Interviewer: The binder covers a surface of helices, strands and loops on ribosome-binding factor A from Gammaproteobacteria.

The target sequence is: MPKEYARSERVAQMIIRHLAVILRNDVKDPRVSSLTVTDVEVTKDLRQAKVFVTTLSDDQVDIADTMEAVDKANGFLRRALAAVIDMRHCPSLIFSYDNSISEGARMSALIDKALNKRD

The starting design, an 81-residue minibinder, is: MEFSKKDEKLRKQYLKEIKQNVKDFRIAKELFREAPSEEIEEILRLLKKRIKKFVKRYKRRFGGSPELEELIEEFEELEKQ

In silico complex, binder last:
Amino acid sequence: MPKEYARSERVAQMIIRHLAVILRNDVKDPRVSSLTVTDVEVTKDLRQAKVFVTTLSDDQVDIADTMEAVDKANGFLRRALAAVIDMRHCPSLIFSYDNSISEGARMSALIDKALNKRD
Amino acid sequence: MEFSKKDEKLRKQYLKEIKQNVKDFRIAKELFREAPSEEIEEILRLLKKRIKKFVKRYKRRFGGSPELEELIEEFEELEKQ
Repeated sequence: MPKEYARSERVAQMIIRHLAVILRNDVKDPRVSSLTVTDVEVTKDLRQAKVFVTTLSDDQVDIADTMEAVDKANGFLRRALAAVIDMRHCPSLIFSYDNSISEGARMSALIDKALNKRD
Repeated sequence: MEFSKKDEKLRKQYLKEIKQNVKDFRIAKELFREAPSEEIEEILRLLKKRIKKFVKRYKRRFGGSPELEELIEEFEELEKQ
């Protein structure tokens, strides 16, 4: 059913937009406010949203410490989201660190290795 | 000010990823044409998946742009080969 995908996708887009603003404007902990939302996946029943986050900083970041801080802020982030999202019930949030950008270097390395093996 | 900087940094990072993956897709297509293998075929599949992921993320957050459309057109041309 196309309507089910469209609804989950619209909720994901709303969460991305609002959470980006909330993280920047309403969070004082720099470990959390410095995070960038890269993707949101909303369950078909609209009860849960998996929020993928990363840091774009060149500095080394303690990912485990950062994700612990995000998990401690979860209740606040969900309440802030609920106040601005146009839904009767705001999905619960599950935060996950996104390594997809760093995985790009691995893909290029695989190509380089394959290129060097020919001949 | 940081709002603009952070969003622009992400936008540039997505374009950088798309550009690199399309370049790698072109190279992998050439390697496959010269010497087909399951290894290169899997690399092509993974690159296609990554390109589609970052294009979707870019459009979701920033909408379309001439830079993005050029990259999509290049990728689609490579897929036809």

How do they meet?

Designer: The binder's first and second helices lie across target T36, T38 and I101, put nonpolar side chains against the target helix bearing M107, I111 and L115, and offer arginines to the target's acidic E9, D39 and D98. Every verdict on binding comes from a predicted interface, so structures and outcomes alike are computed rather than measured.

Interviewer: The first round pairs Y14H with R57Q. Where does that variant stand against the incumbent, our best design so far?

Designer: Behind it in predicted binding. In helix 1, binder Y14 hydrogen-bonds to the backbone of target T38, while histidine finds no lasting partner. In helix 2, binder R57 forms salt bridges with target D39 and D98; glutamine still touches them but has no charge. Binder K53 picks up target D98 and S100, apparently without making up the difference. Either mutation could be responsible.

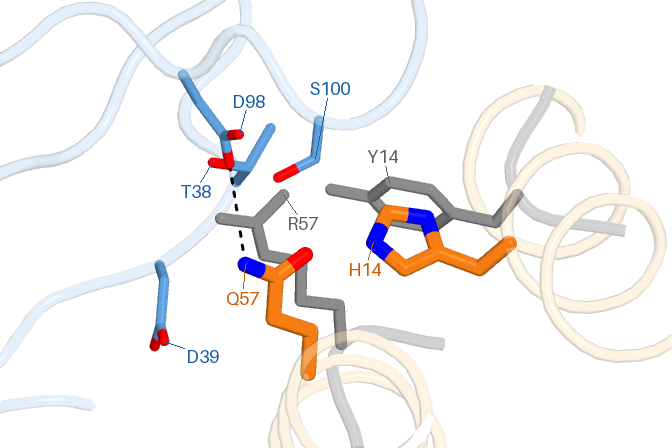
R57Q and Y14H near target T38, D39, D98 and S100, with old side chains gray, new ones orange and target residues blue. In every panel, a dashed line is a polar contact in that particular model; the description keeps to bonds found in a majority of the models.

Interviewer: Which direction does binding move with S37T?

Designer: Nowhere; the prediction stays flat. Neither serine nor threonine keeps hold of the target from this binder loop, so the extra methyl group probably has nothing to act on. The starting design remains the incumbent.

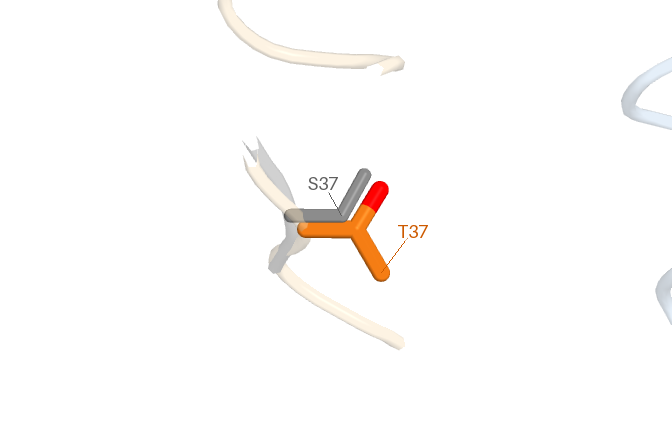
S37T, with no target residue close enough to be drawn.

Interviewer: Are D7E and R61M together expected to increase affinity?

Designer: Yes, an increase is expected, and both carry forward. Binder R61, in helix 2, hydrogen-bonds to the backbone of target V37. Methionine instead rests against target I16 and T38, whose carbon surfaces plausibly suit a flexible, nonpolar chain. In helix 1, the longer E7 just grazes target A20, where D7 has no stable contact. The methionine is the more visible change, but neither mutation is tested alone.

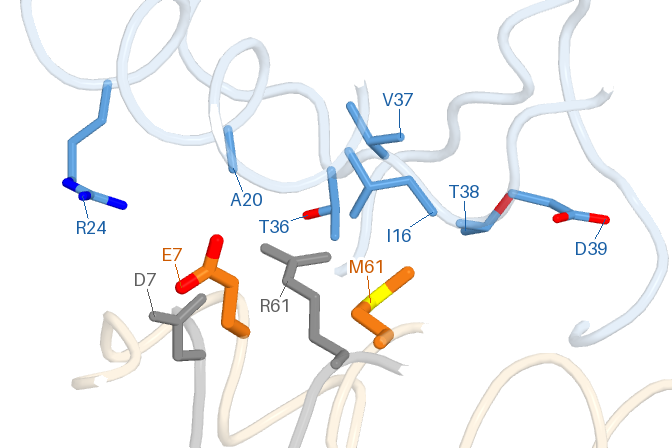
R61M and D7E among target I16, A20, R24 and T36 through D39.

Interviewer: Where does M1L stand relative to this new incumbent?

Designer: Ahead in predicted binding, so it is kept. In the binder's N-terminal loop, methionine brushes target R17, and leucine brushes H18 as well. More happens next door: the backbone of binder E2 gains a hydrogen bond to target R24, and binder F3 settles against target I16 and R17. The benefit may come from how the whole loop sits.

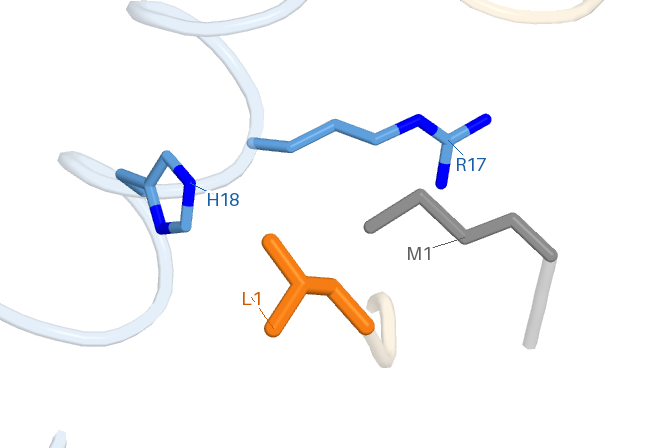
M1L beside target R17 and H18, with the old binder laid onto the new pose.

Interviewer: Which way does binding go with L47D?

Designer: Sharply downward, in the prediction. Both side chains reach target M107 from helix 2, but aspartate puts a charge against a nonpolar neighbor, probably shedding water with little in return. The new contacts of binder E2 and F3 also disappear.

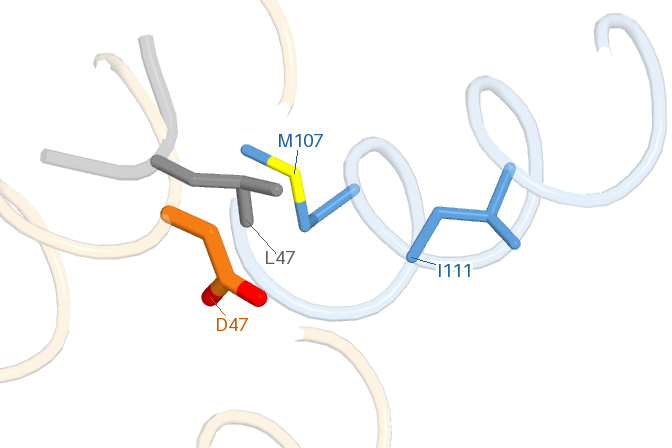
L47D beside target M107 and I111.

Interviewer: Should we expect higher affinity from E2M?

Designer: No; a decrease is expected. The binder loop loses its hydrogen bond to target R24, and binder F3 leaves target I16 and R17. That bond uses the binder's backbone, so the effect looks indirect: glutamate may help position the loop near these target arginines.

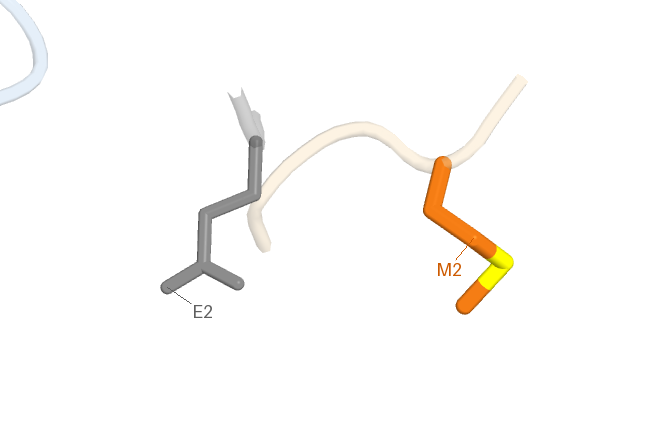
E2M, with the old binder laid onto the new pose and no target residue near enough to draw.

Interviewer: How does I27E with M61S compare with the incumbent?

Designer: It falls behind in modelled binding. Binder I27, in helix 1, lies against target I111 and L115, and glutamate abandons that nonpolar patch. Serine at binder position 61 is so short that it only skims target I16 and T38. The binder's N-terminal loop loses contacts too. Both mutations remove packing, and their costs cannot be separated.

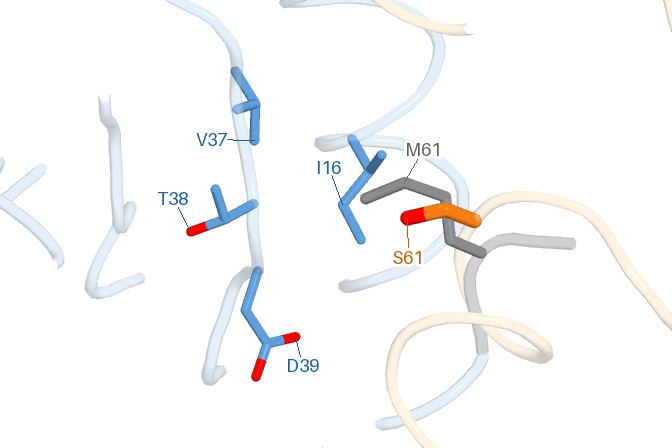
M61S near target I16, V37, T38 and D39.

Interviewer: Which direction does binding move with K9V and R57K?

Designer: Downward, as computed. Valine in helix 1 still touches target L56 but lacks the lysine's hydrogen bond to its backbone. Binder K57 keeps the salt bridge to target D98 while losing the bridge to D39 and the hydrogen bond to S100. Arginine's broad tip may span these partners better, though this round alone cannot assign the blame.

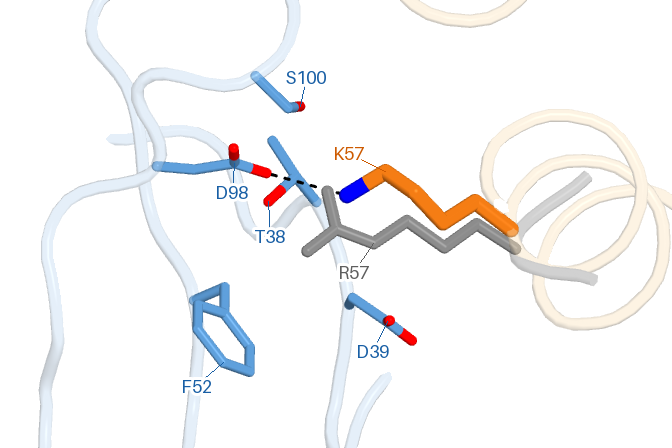
R57K among target T38, D39, F52, D98 and S100.

Interviewer: Is E2I expected to raise affinity?

Designer: No, it is expected to lower it. As with methionine, the bond to target R24 goes, and binder F3 slips off target I16 and R17. Differently shaped nonpolar residues give the same result, which suggests that glutamate's charge or polarity matters here.

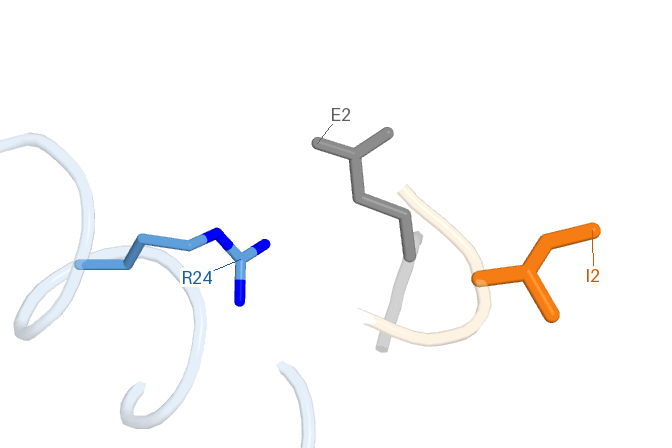
E2I near target R24.

Interviewer: Where does L10F stand?

Designer: Far behind the incumbent in predicted binding. Binder L10, in helix 1, fits against the target strand at T36 and T38. Phenylalanine meets target T54, L56 and I101 instead, and binder E2 and F3 lose contacts. The ring seems too bulky for the original seat, and a new salt bridge from binder K9 to target D58 does not rescue it.

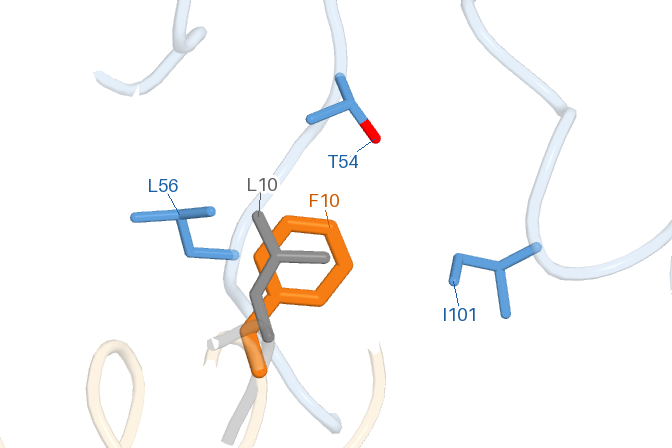
L10F near target T54, L56 and I101, with the old binder laid onto the new pose.

Interviewer: Which way does R60K move binding?

Designer: Upward, by the prediction, making it the new incumbent. In helix 2, lysine preserves the arginine's salt bridges to target E9 and D39 and its hydrogen bond to the backbone of target V40. Its packing shifts from target E9 and I16 to Q13 and I16, and the backbone of binder M61 gains a hydrogen bond to target R17. The slimmer side chain may fit better while supplying the same charge.

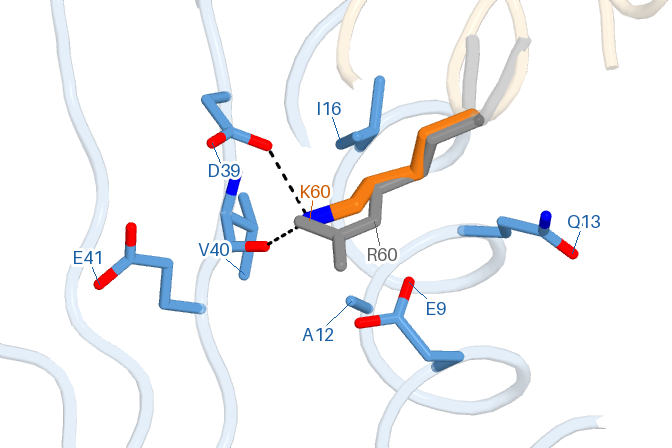
R60K among target E9, Q13, I16, D39 and V40.

Interviewer: Is F54I expected to strengthen binding?

Designer: No; a large decrease is expected. The ring of binder F54, in helix 2, covers target S100 and I101, whereas isoleucine hardly reaches S100. Binder E2 and F3 again lose contacts. Being nonpolar is apparently not enough without the ring's reach and flat face.

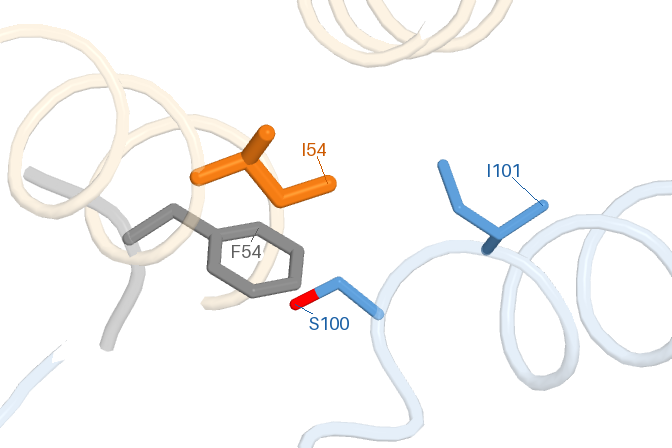
F54I beside target S100 and I101.

Interviewer: How does I43M stand against the incumbent?

Designer: Level in predicted binding, so it is not adopted. Either side chain leans on target L110 and I111 from helix 2, suggesting that this spot accepts more than one nonpolar shape.

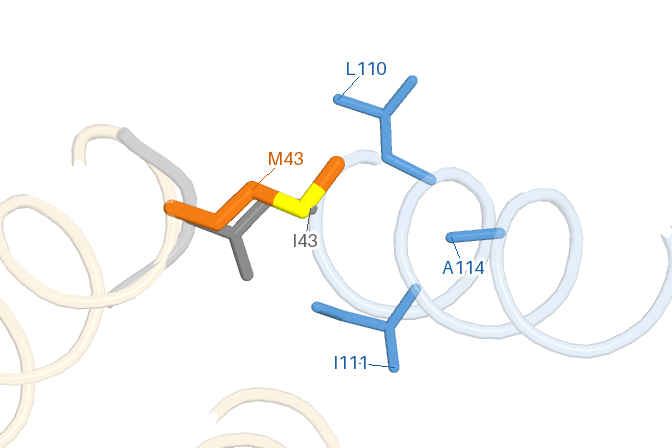
I43M near target L110, I111 and A114.

Interviewer: Which direction does binding take with R50F?

Designer: Steeply downward, as modelled. Binder R50, in helix 2, lies along target M107 and hydrogen-bonds to the backbone of target S100. Phenylalanine touches target E103, G104 and M107 but cannot make that bond, and the binder's N-terminal loop loses contacts. The added packing seems a poor substitute for a polar anchor.

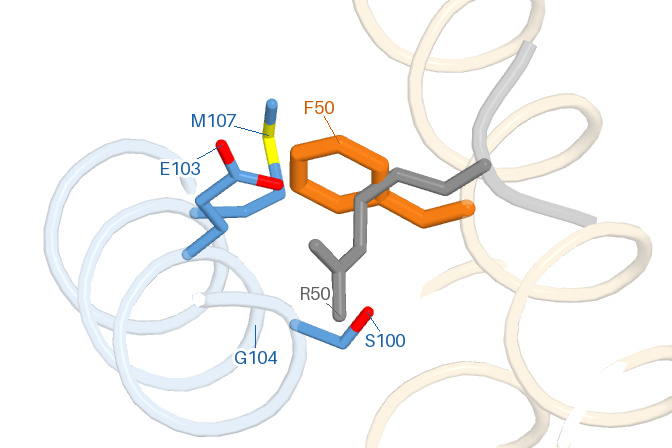
R50F among target S100, E103, G104 and M107.

Interviewer: Is an increase in affinity expected from D24N?

Designer: No change is expected, and the incumbent stays. Aspartate and the similarly sized asparagine both sit against target I111 from helix 1, so the charge appears to matter little.

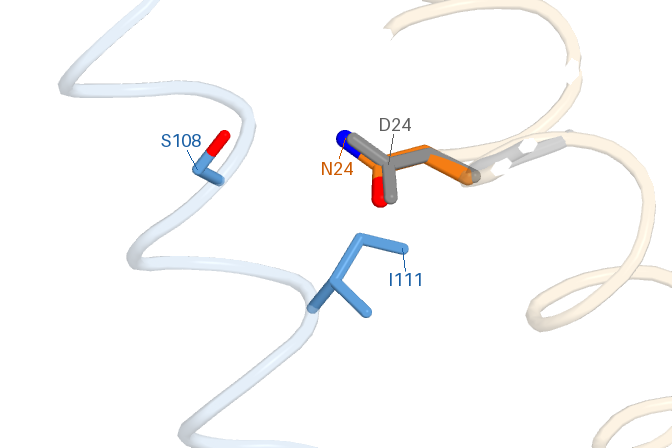
D24N beside target S108 and I111.

Interviewer: Where does L31F place?

Designer: Even with the incumbent in computed binding, so leucine stays. Binder L31, in helix 1, touches target L115 and R118, and phenylalanine keeps only L115. Binder I27 also leaves target L115, while binder E39 and L47 gain contact with target A114 and I111, respectively. These changes may cancel out.

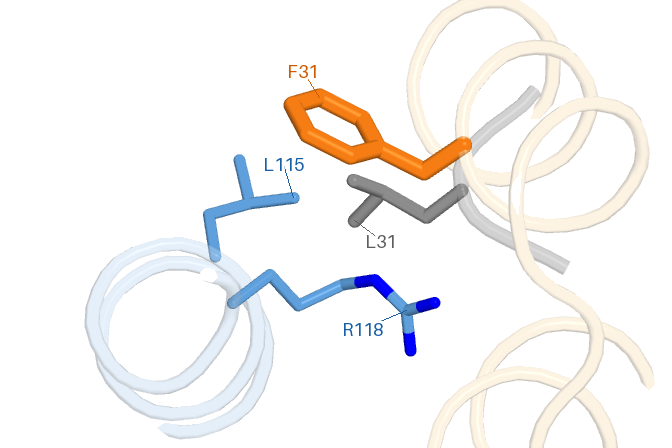
L31F beside target L115 and R118.

Interviewer: Which way does binding move with R50Y?

Designer: Far downward in the prediction, though the complex has no reliable arrangement from which to read new contacts. Given the phenylalanine result, a reasonable inference is that an aromatic ring, even with a hydroxyl, cannot replace arginine's link to the backbone of target S100.

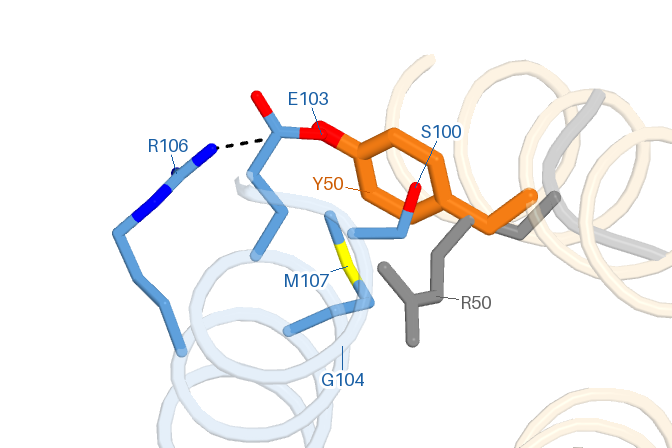
R50Y with target S100, E103, G104, R106 and M107.

Interviewer: Are E41L and I43M together expected to improve affinity?

Designer: No; it is expected to stay about the same, and neither is kept. Binder position 41, in helix 2, does not engage the target with either residue. Binder M43 only brushes target M107 and I111, where isoleucine sits firmly on L110 and I111, and binder F3 leaves target I16, R17 and A20. The contacts do not explain why this costs so little.

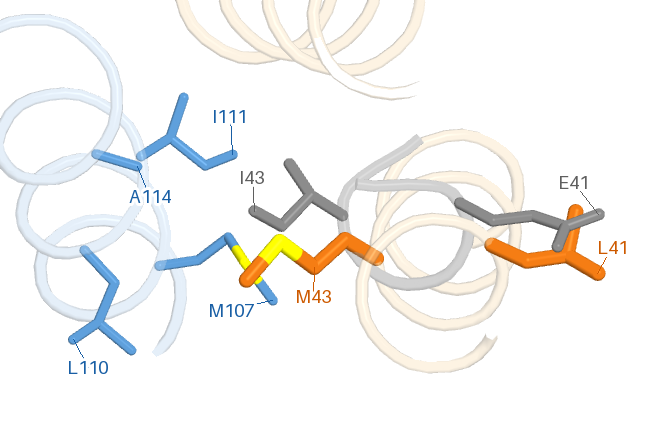
I43M and E41L with target M107, L110, I111 and A114.

Interviewer: Where does K9I with D24N stand?

Designer: Level in predicted binding, so the incumbent holds. Binder N24 still touches target I111, and binder I9 stays against target L56 without the hydrogen bond to its backbone. That bond looks dispensable, which points toward R57K in the earlier round with K9V, although valine and isoleucine need not behave alike.

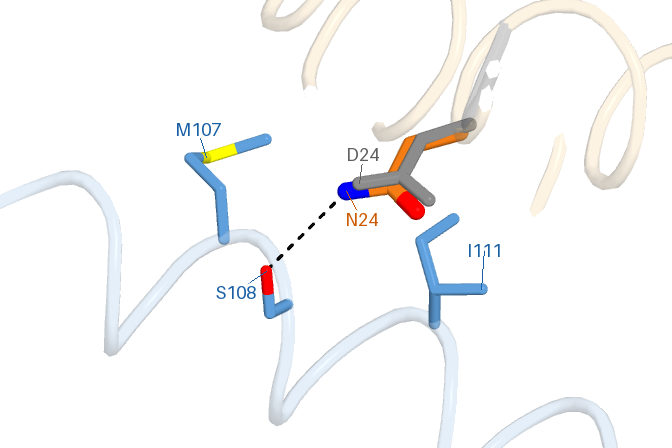
D24N near target M107, S108 and I111.

Interviewer: Which design is best overall?

Designer: The one carrying M1L, D7E, R60K and R61M. It is predicted to bind far better than the start, and its interface is modelled with confidence.

Its sequence is: LEFSKKEEKLRKQYLKEIKQNVKDFRIAKELFREAPSEEIEEILRLLKKRIKKFVKRYKKMFGGSPELEELIEEFEELEKQ

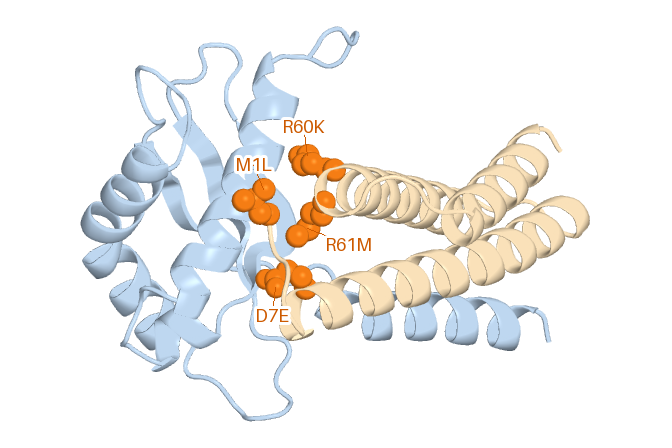
The whole final complex, with the target pale blue, the binder pale orange and the side chains that differ from the start as orange spheres.

Interviewer: What does this target want from a binder?

Designer: The predictions favor well-fitted nonpolar side chains: binder L10 on target T36 and T38, binder F54 on target S100 and I101, and binder L47 on target M107. Paired mutations also suggest keeping binder I27 on target I111 and L115, and binder M61 on target I16 and T38.

Among polar contacts, they favor binder R50 reaching the backbone of target S100, binder K60 at target E9 and D39, and probably binder R57 spanning target D39 and D98. The binder's N-terminal loop does best with L1 and E2, while its positions 9, 24, 31, 37, 41 and 43 each tolerate some change.

They argue against aromatic rings at binder positions 10 and 50, a shorter branched chain at 54, a negative charge at 47 and nonpolar residues at 2. On this surface, a side chain that gains new neighbors can still lower predicted affinity if it gives up a well-placed contact.